Side-chain recognition between a minibinder and a Roadblock/LAMTOR2 protein

The target was a Roadblock/LAMTOR2 domain-containing protein from Nitrososphaera sp.

Target sequence: MSGLANETFAQAIDRIFKSNENIAYMAVVDDEIKVIAHKGFLDLHPSKMEKLHIQAAMLVKMCSLWTEDFGRLNFAGANFLDKYEILAIPLSKRLQAVAVLSHATEENLRALTVSIAEQFKSLR

Starting binder sequence: MFEFFEEINEMNLSVEQLKAVYEFSKFIVDSHKEHKREAKEKGLTLEEVGGYKDPEEIFEAQEVFVKLGKENNGDFFKALEEFKKLVNQ

Co-folded model of the target and the binder:
């Protein structure tokens, strides 16, 4: 691959979905909770989708208090009754990805989240 | 920190009020970072510059903010304004 220098967020998200069958939804949001790009579907009211983005951003922000003590944050998240994983992935100082996995299997979330963040390296 | 998120979620805030909680989170992080910078610059402790000396003080700040939101009938923007006044005393 020649690199991501001219790539859009949508193209990066498309590649992530292609290589990860369990992702039901992904959005990239900025630090004012503006959605830069998204893909996928959750059967949620639009206001609940917006709350999901805000809560994911809050989680990343509050966890960032520990960066000087424990190092760089890879992701924060939650598992819901083995049905969903919600992942909040810091991409840069002002951007994060919110991903929802629909089949909360025993995936290597550490490797997955690193791979997701790498898809955005030229855009962040 | 997780008790804070659980309590906020149980309140089922509107999108607008949840944005106020997000702004509080940013304020806490920014304040902590500024106090760390000031302490390093002056050769002082975080406590000496008015920063959060340990995680318990951050948990206390979160509890104060939630209490202010409840006292203001769910107006968390007003709670944020009042919180900022308290920490600037």
């Amino acid at each position: 691959m020649s690199g991501l220098a001219n790539e859009t967020f949508a193209q990066a998200i498309d590649r992530i979905f292609k290589s990860n069958e369990n992702i039901a939804y992904m959005a990239v949001v900025d630090d004012e909770i503006k959605v830069i790009a998204h893909k996928g579907f959750l059967d949620l009211h639009p206001s609940k989708m917006e709350k999901l983005h805000i809560q994911a951003a809050m989680l990343v922000k509050m966890c960032s208090l520990w960066t000087e003590d424990f190092g760089r944050l890879n992701f924060a998240g939650a598992n819901f009754l083995d049905k969903y994983e919600i992942l909040a992935i810091p991409l840069s100082k002002r951007l994060q990805a919110v991903a929802v996995l629909s089949h909360a299997t025993e995936e290597n979330l550490r490797a997955l989240t690193v791979s997701i963040a790498e898809q955005f390296k030229s855009l962040r | 920190m997780f008790e804070f998120f659980e309590e906020i979620n149980e309140m089922n805030l509107s999108v607008e009020q949840l944005k106020a909680v997000y702004e509080f989170s940013k304020f806490i992080v920014d304040s902590h970072k500024e106090h760390k910078r000031e302490a390093k610059e002056k050769g002082l402790t975080l406590e000496e510059v008015g920063g959060y000396k340990d995680p318990e003080e951050i948990f206390e700040a979160q509890e104060v903010f939630v209490k202010l939101g409840k006292e203001n009938n769910g107006d968390f923007f007003k709670a944020l304004e009042e919180f900022k006044k308290l920490v600037n005393q």

All structures and binding outcomes described here were predicted by computation, and none was measured in an assay.

With K26Y, the binder was predicted to hold the target less avidly, and the starting design was kept. In the binder's second helix, K26 had packed against target K61, and tyrosine did the same. The contacts did not explain the decline, although a rigid ring may fit this spot less well than a flexible chain.

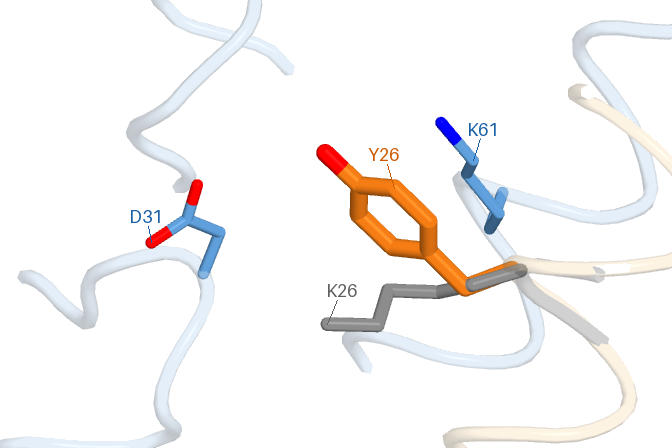
K26Y beside target D31 and K61, with the old side chain in gray, the new one in orange and target residues in blue. Only one of the repeated predictions is pictured each time, with dashes for its possible hydrogen bonds; the description keeps to bonds found in a majority of the models.

Compared with the starting design, the K19R+K36L variant ranked equally for predicted binding and was not retained. Both mutations lay in the second helix. Arginine preserved the salt bridge of K19 to target E50 and its packing on target I54, and added a hydrogen bond to the backbone of target E32. Leucine replaced the salt bridge from K36 to target E68 with simple packing. These changes may have offset each other, or each may have mattered little.

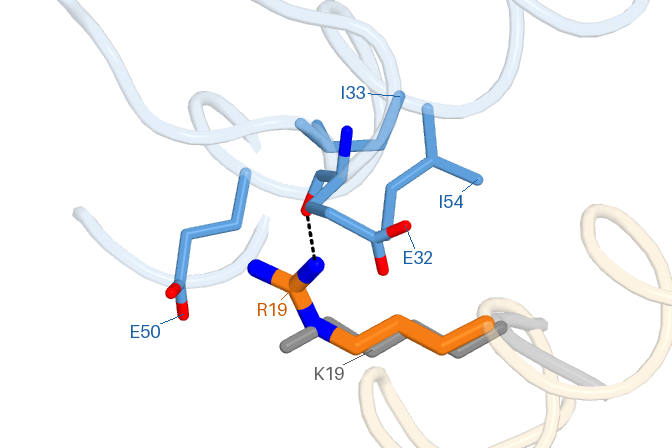
K19R with target E32, I33, E50 and I54.

In the model, the Y22E variant performed far worse than the starting design and was discarded. From the second helix, Y22 had lain against target D31, I33, A57 and M58 and formed a hydrogen bond with the D31 backbone. Glutamate instead touched target I54, M58 and K61, making a salt bridge with the lysine. The new ion pair was apparently poor compensation for a ring that could cover nonpolar surface while presenting a hydroxyl to the backbone.

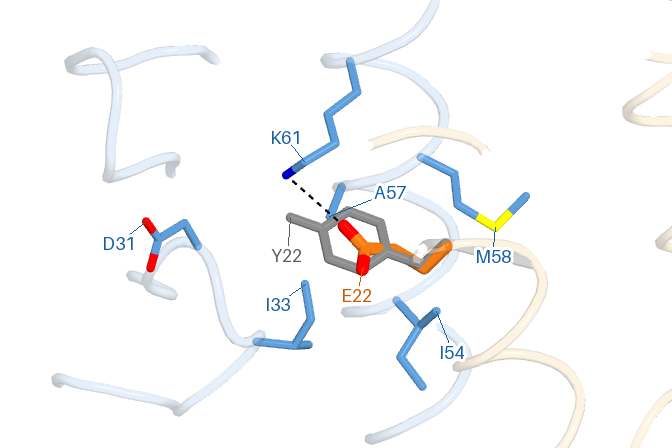
Y22E with target D31, I33, I54, A57, M58 and K61.

For F5D+S14R+K19E, the computed verdict was strongly detrimental, and the variant was rejected. No reliable bound arrangement emerged, so only the former contacts could be interpreted. F5, in the first helix, had rested on target M58, L59 and M62, a nonpolar patch ill suited to aspartate. Loop residue S14 had only grazed target K51, where arginine could bring like charges together, and K19E put an acid in place of the partner of target E50. Any of the three could have contributed.

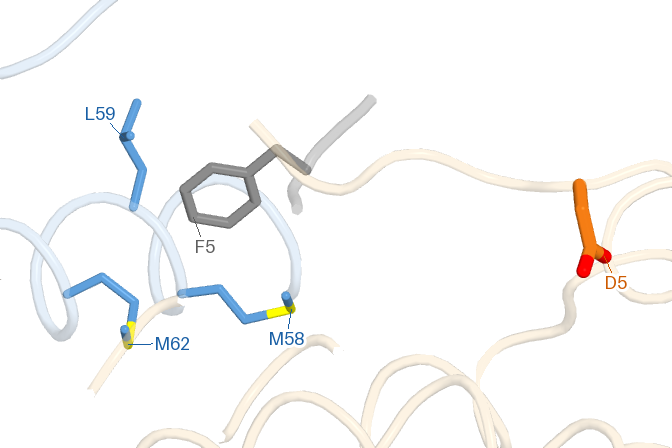
F5D with target M58, L59 and M62, the variant being overlaid on the earlier design's pose.

The I58V mutation left predicted binding essentially untouched and was not adopted. In the binder's third helix, valine packed on target L65 as isoleucine had, and binder I28 also came into contact with that leucine. This nonpolar contact evidently tolerated the loss of a carbon.

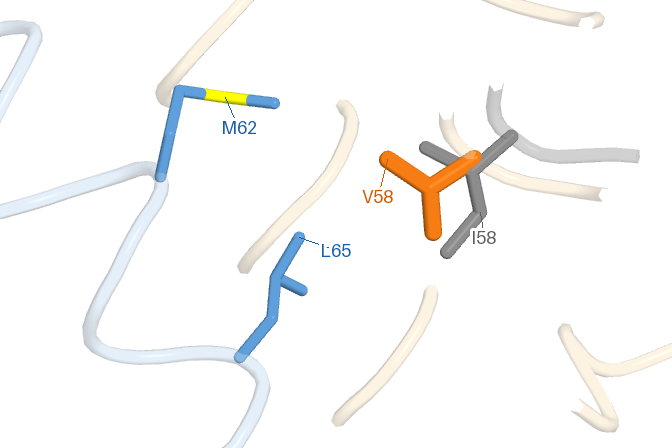
I58V with target M62 and L65.

With F5W+L13F+V15I, the binder was expected to bind less avidly, so the starting design remained the best so far. Tryptophan kept target M58 and L59 but exchanged M62 for Q55. F13 retained the loop's backbone hydrogen bond to target K51, and I15, early in the second helix, touched target S47, E50 and K51 as valine had. Elsewhere, binder I28 gained contact with target L65, while binder K19 lost its packing on target I54. Enlarging three side chains may have disturbed a close fit, but no single mutation could be blamed.

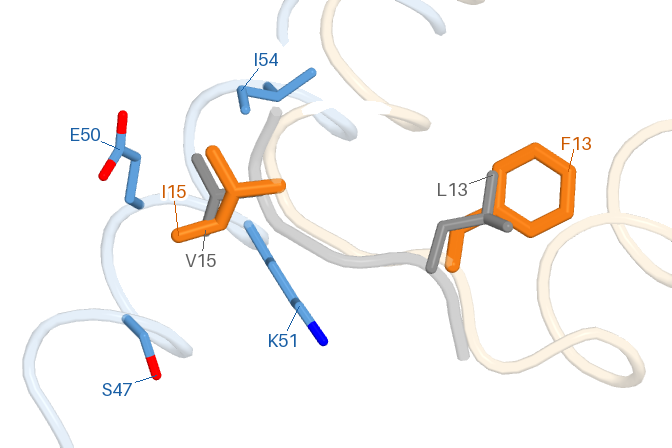
V15I and L13F with target S47, E50, K51 and I54.

Set against the starting design, the K36N variant ranked about level for predicted binding and was left aside. Asparagine still touched target E68 but could not form the lysine's salt bridge. That ion pair therefore seemed to contribute little, as is common when charges can be satisfied by water instead.

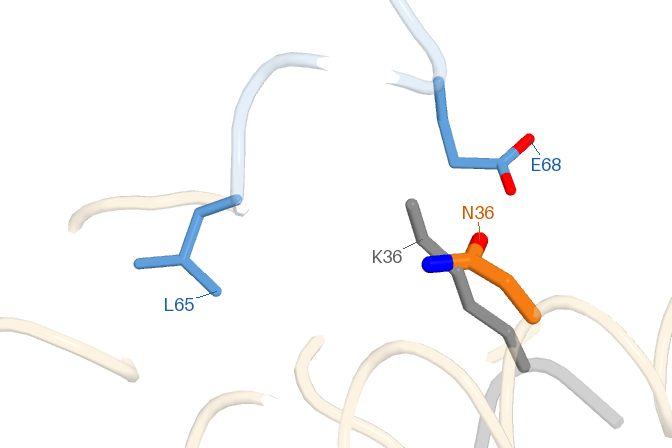
K36N with target L65 and E68.

The V15R variant performed far worse than the starting design in the prediction and was dropped. Valine had nestled against target S47, E50 and K51, whereas with arginine the model could not place the binder with confidence. Although E50 offered an opposite charge, the site probably lacked room for so long a side chain, and K51 may have repelled it.

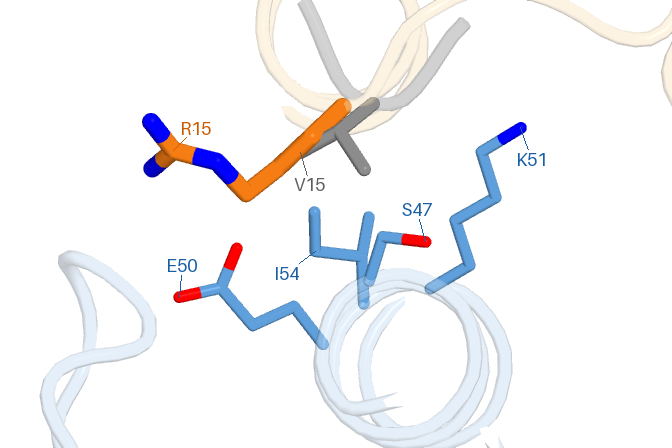
V15R with target S47, E50, K51 and I54.

The computed effect of H32Y was beneficial, and this variant became the best design so far. Both histidine and tyrosine packed from the second helix onto target L65. Binder K33 also gained contact with target S64, while binder S25 lost contact with target M62. The larger, less polar ring plausibly made a better cover for the leucine.

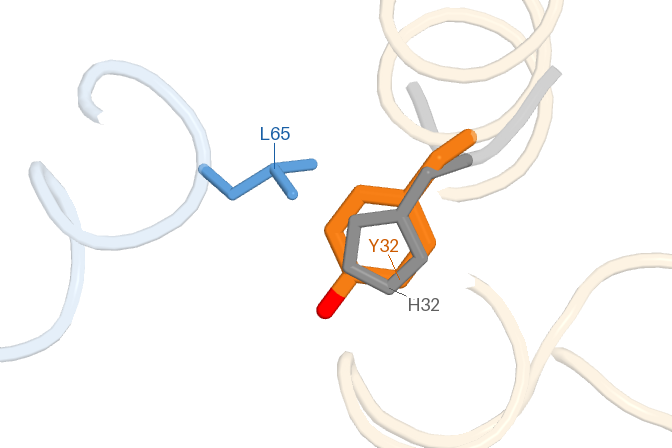
H32Y with target L65.

Adding E23K+K36L+P55L improved predicted binding again, and all three mutations were carried forward with H32Y. In the third helix, P55 had touched target W66, and leucine reached both L65 and W66, extending the nonpolar contact. L36 packed on target E68, whose salt bridge passed to binder K40. Position 23, in the second helix, made no persistent contact before or after. Binder Y22 lost packing on target I54, and binder K26 lost a hydrogen bond to the backbone of target D31. The wider reach of L55 was an attractive explanation for the gain, but it was not tested alone.

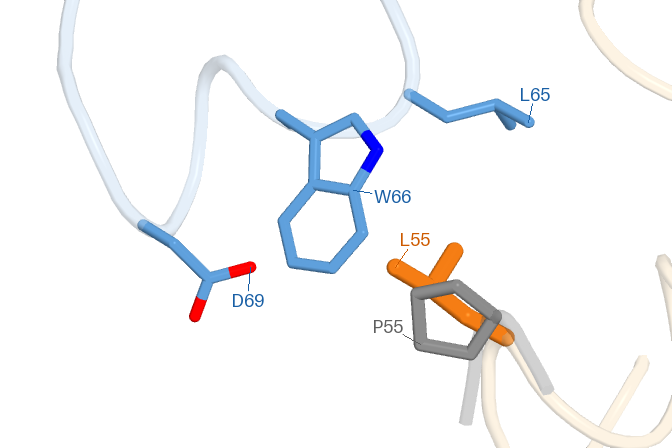
P55L with target L65, W66 and D69.

With K26N+L36R, the binder was predicted to bind much as before, and neither mutation was kept. K26 had by then been packing on target D31 and K61, and asparagine kept only K61. R36 retained the packing on target E68 and formed salt bridges to E68 and D69, while binder K40 lost its own bridge to E68. As in the earlier variants, charge at position 36 seemed to make little difference, though the two mutations could have masked each other.

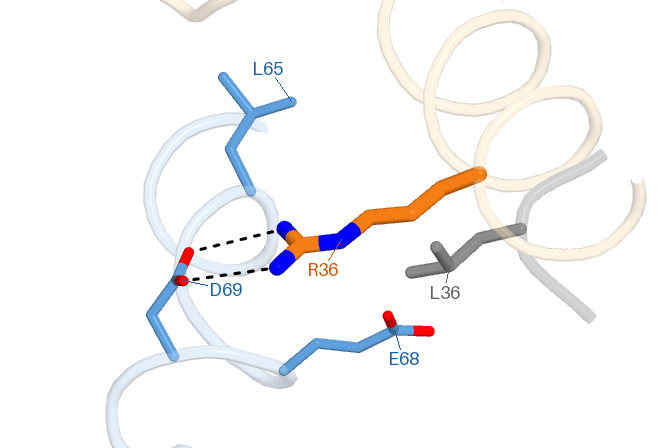
L36R with target L65, E68 and D69.

Relative to the best design so far, the L18N variant ranked lower for predicted binding and was rejected. From the second helix, L18 had packed against target K51, I54 and Q55. Asparagine kept I54 and formed a hydrogen bond to Q55 but no longer touched K51. An amide must shed water to enter an interface, and the new bond probably failed to repay both that cost and the lost packing.

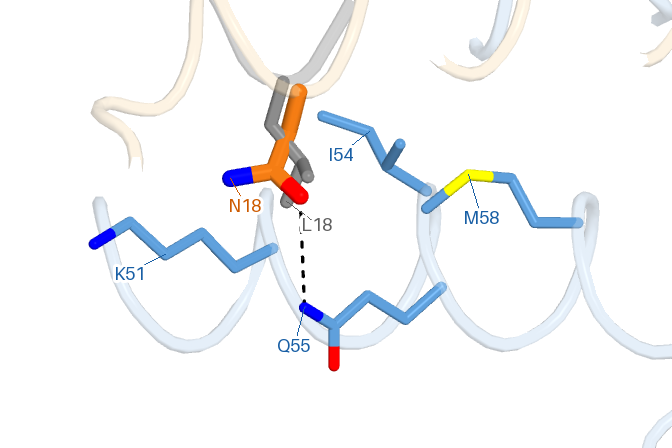
L18N with target K51, I54, Q55 and M58.

The V21A+K33H variant performed better in the model and took over as the best design so far. Both mutations were in the second helix. K33 had merely packed on target S64, whereas histidine formed hydrogen bonds to its side chain and backbone. A21 kept the valine's contact with target M58, while binder F4 gained packing on M58 and binder M1 reached target W66. The smaller residue may have let the first helix settle closer, and histidine may have suited the serine better, but their contributions were not separated.

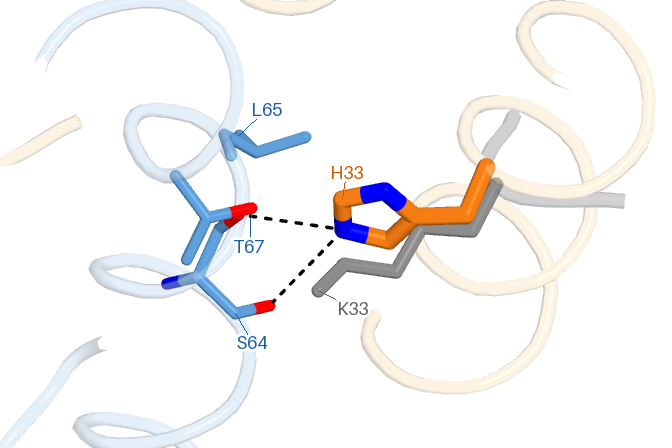
K33H with target S64, L65 and T67.

For K26H, the computed verdict was detrimental, and lysine was retained. Histidine kept target K61 but lost D31, while binder H33 gained packing on target S64. Asparagine had also lost D31 with no net penalty, albeit alongside L36R, so that loss was an incomplete explanation. Taken with K26Y, the result suggested that rings fitted position 26 poorly.

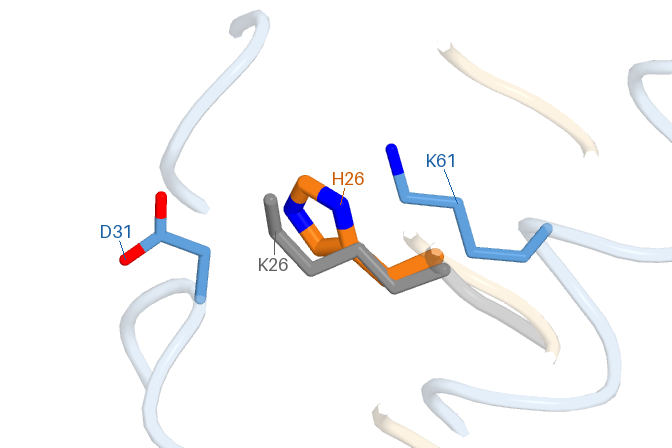
K26H with target D31 and K61.

Introducing L18I+A21E severely compromised predicted binding, and the variant was discarded. Isoleucine kept target K51 and I54 but lost Q55, and glutamate placed a charge against the nonpolar target M58. The binder's N-terminal region also loosened: M1 lost target W66, F5 lost target M58, and N9 lost its hydrogen bond to target Q55. An acid crowded against methionine could have displaced the first helix, although the altered branching at position 18 may have shared responsibility.

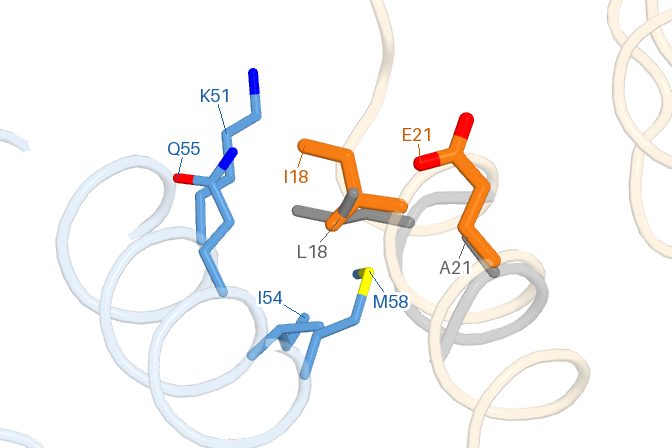
L18I and A21E with target K51, I54, Q55 and M58.

With V29W, the binder was predicted to bind far less avidly, and valine was kept. Midway along the second helix, V29 had packed against target K61 and L65. Tryptophan kept K61 but touched target K93 in place of L65, and binder K26 lost its contact with K61. The indole was probably too large for the space, turning away from the leucine and disturbing its neighbor.

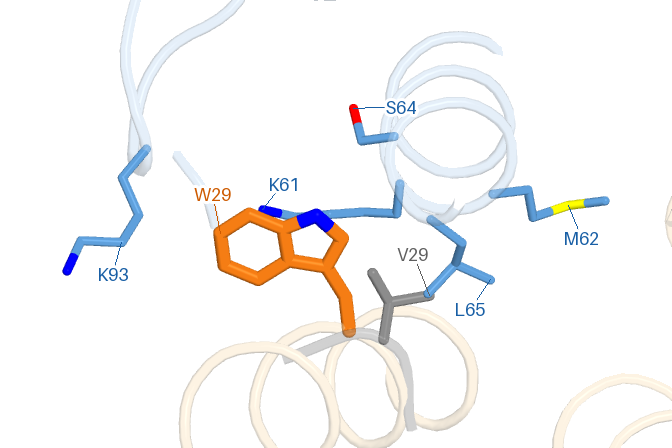
V29W with target K61, M62, S64, L65 and K93.

The best design overall carried V21A+E23K+K26-adjacent changes no further than those accepted above, namely V21A+E23K+H32Y+K33H+K36L+P55L. It ranked far above the starting design for predicted binding, and its interface was modelled with confidence. In this complex, binder K23 formed a salt bridge with target E32, and binder D30 with target K61.

Final binder sequence: MFEFFEEINEMNLSVEQLKAAYKFSKFIVDSYHEHLREAKEKGLTLEEVGGYKDLEEIFEAQEVFVKLGKENNGDFFKALEEFKKLVNQ

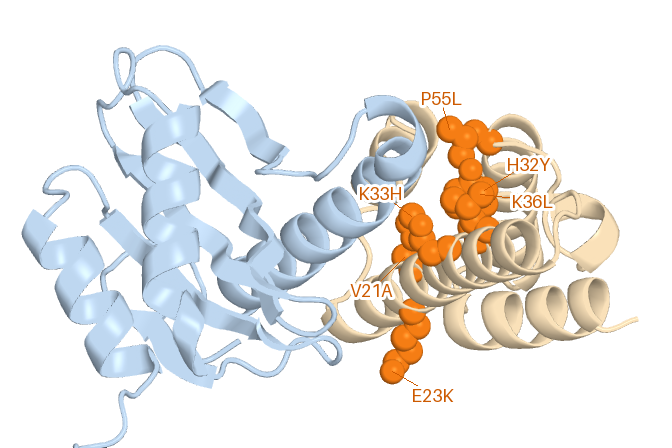
The final complex, with the target in pale blue, the binder in pale orange and the side chains that differ from the start as orange spheres.

The predictions favored a binder that covered the target's helical surface from K51 to W66 with well-fitted, largely nonpolar side chains. Binder F4 and F5 lay over target M58 and M62, L18 rested on target I54 and its neighbors, and Y22 combined aromatic packing with a hydrogen bond to the backbone of target D31. Around target L65 and W66, the preferred designs had tyrosine at binder position 32 and leucine at 55, while 58 accepted isoleucine or valine. They also had compact residues at 15, 21 and 29, and histidine at 33 to pair with target S64.

The predictions disfavored arginine at binder position 15, tryptophan at 29, rings at 26, and an amide or acid in place of L18 or Y22, respectively. Variants that set an acid against target M58 also fared badly, though each carried other mutations. Position 36 appeared indifferent to charge, and a new salt bridge or hydrogen bond did not make up for lost packing at the center of the interface.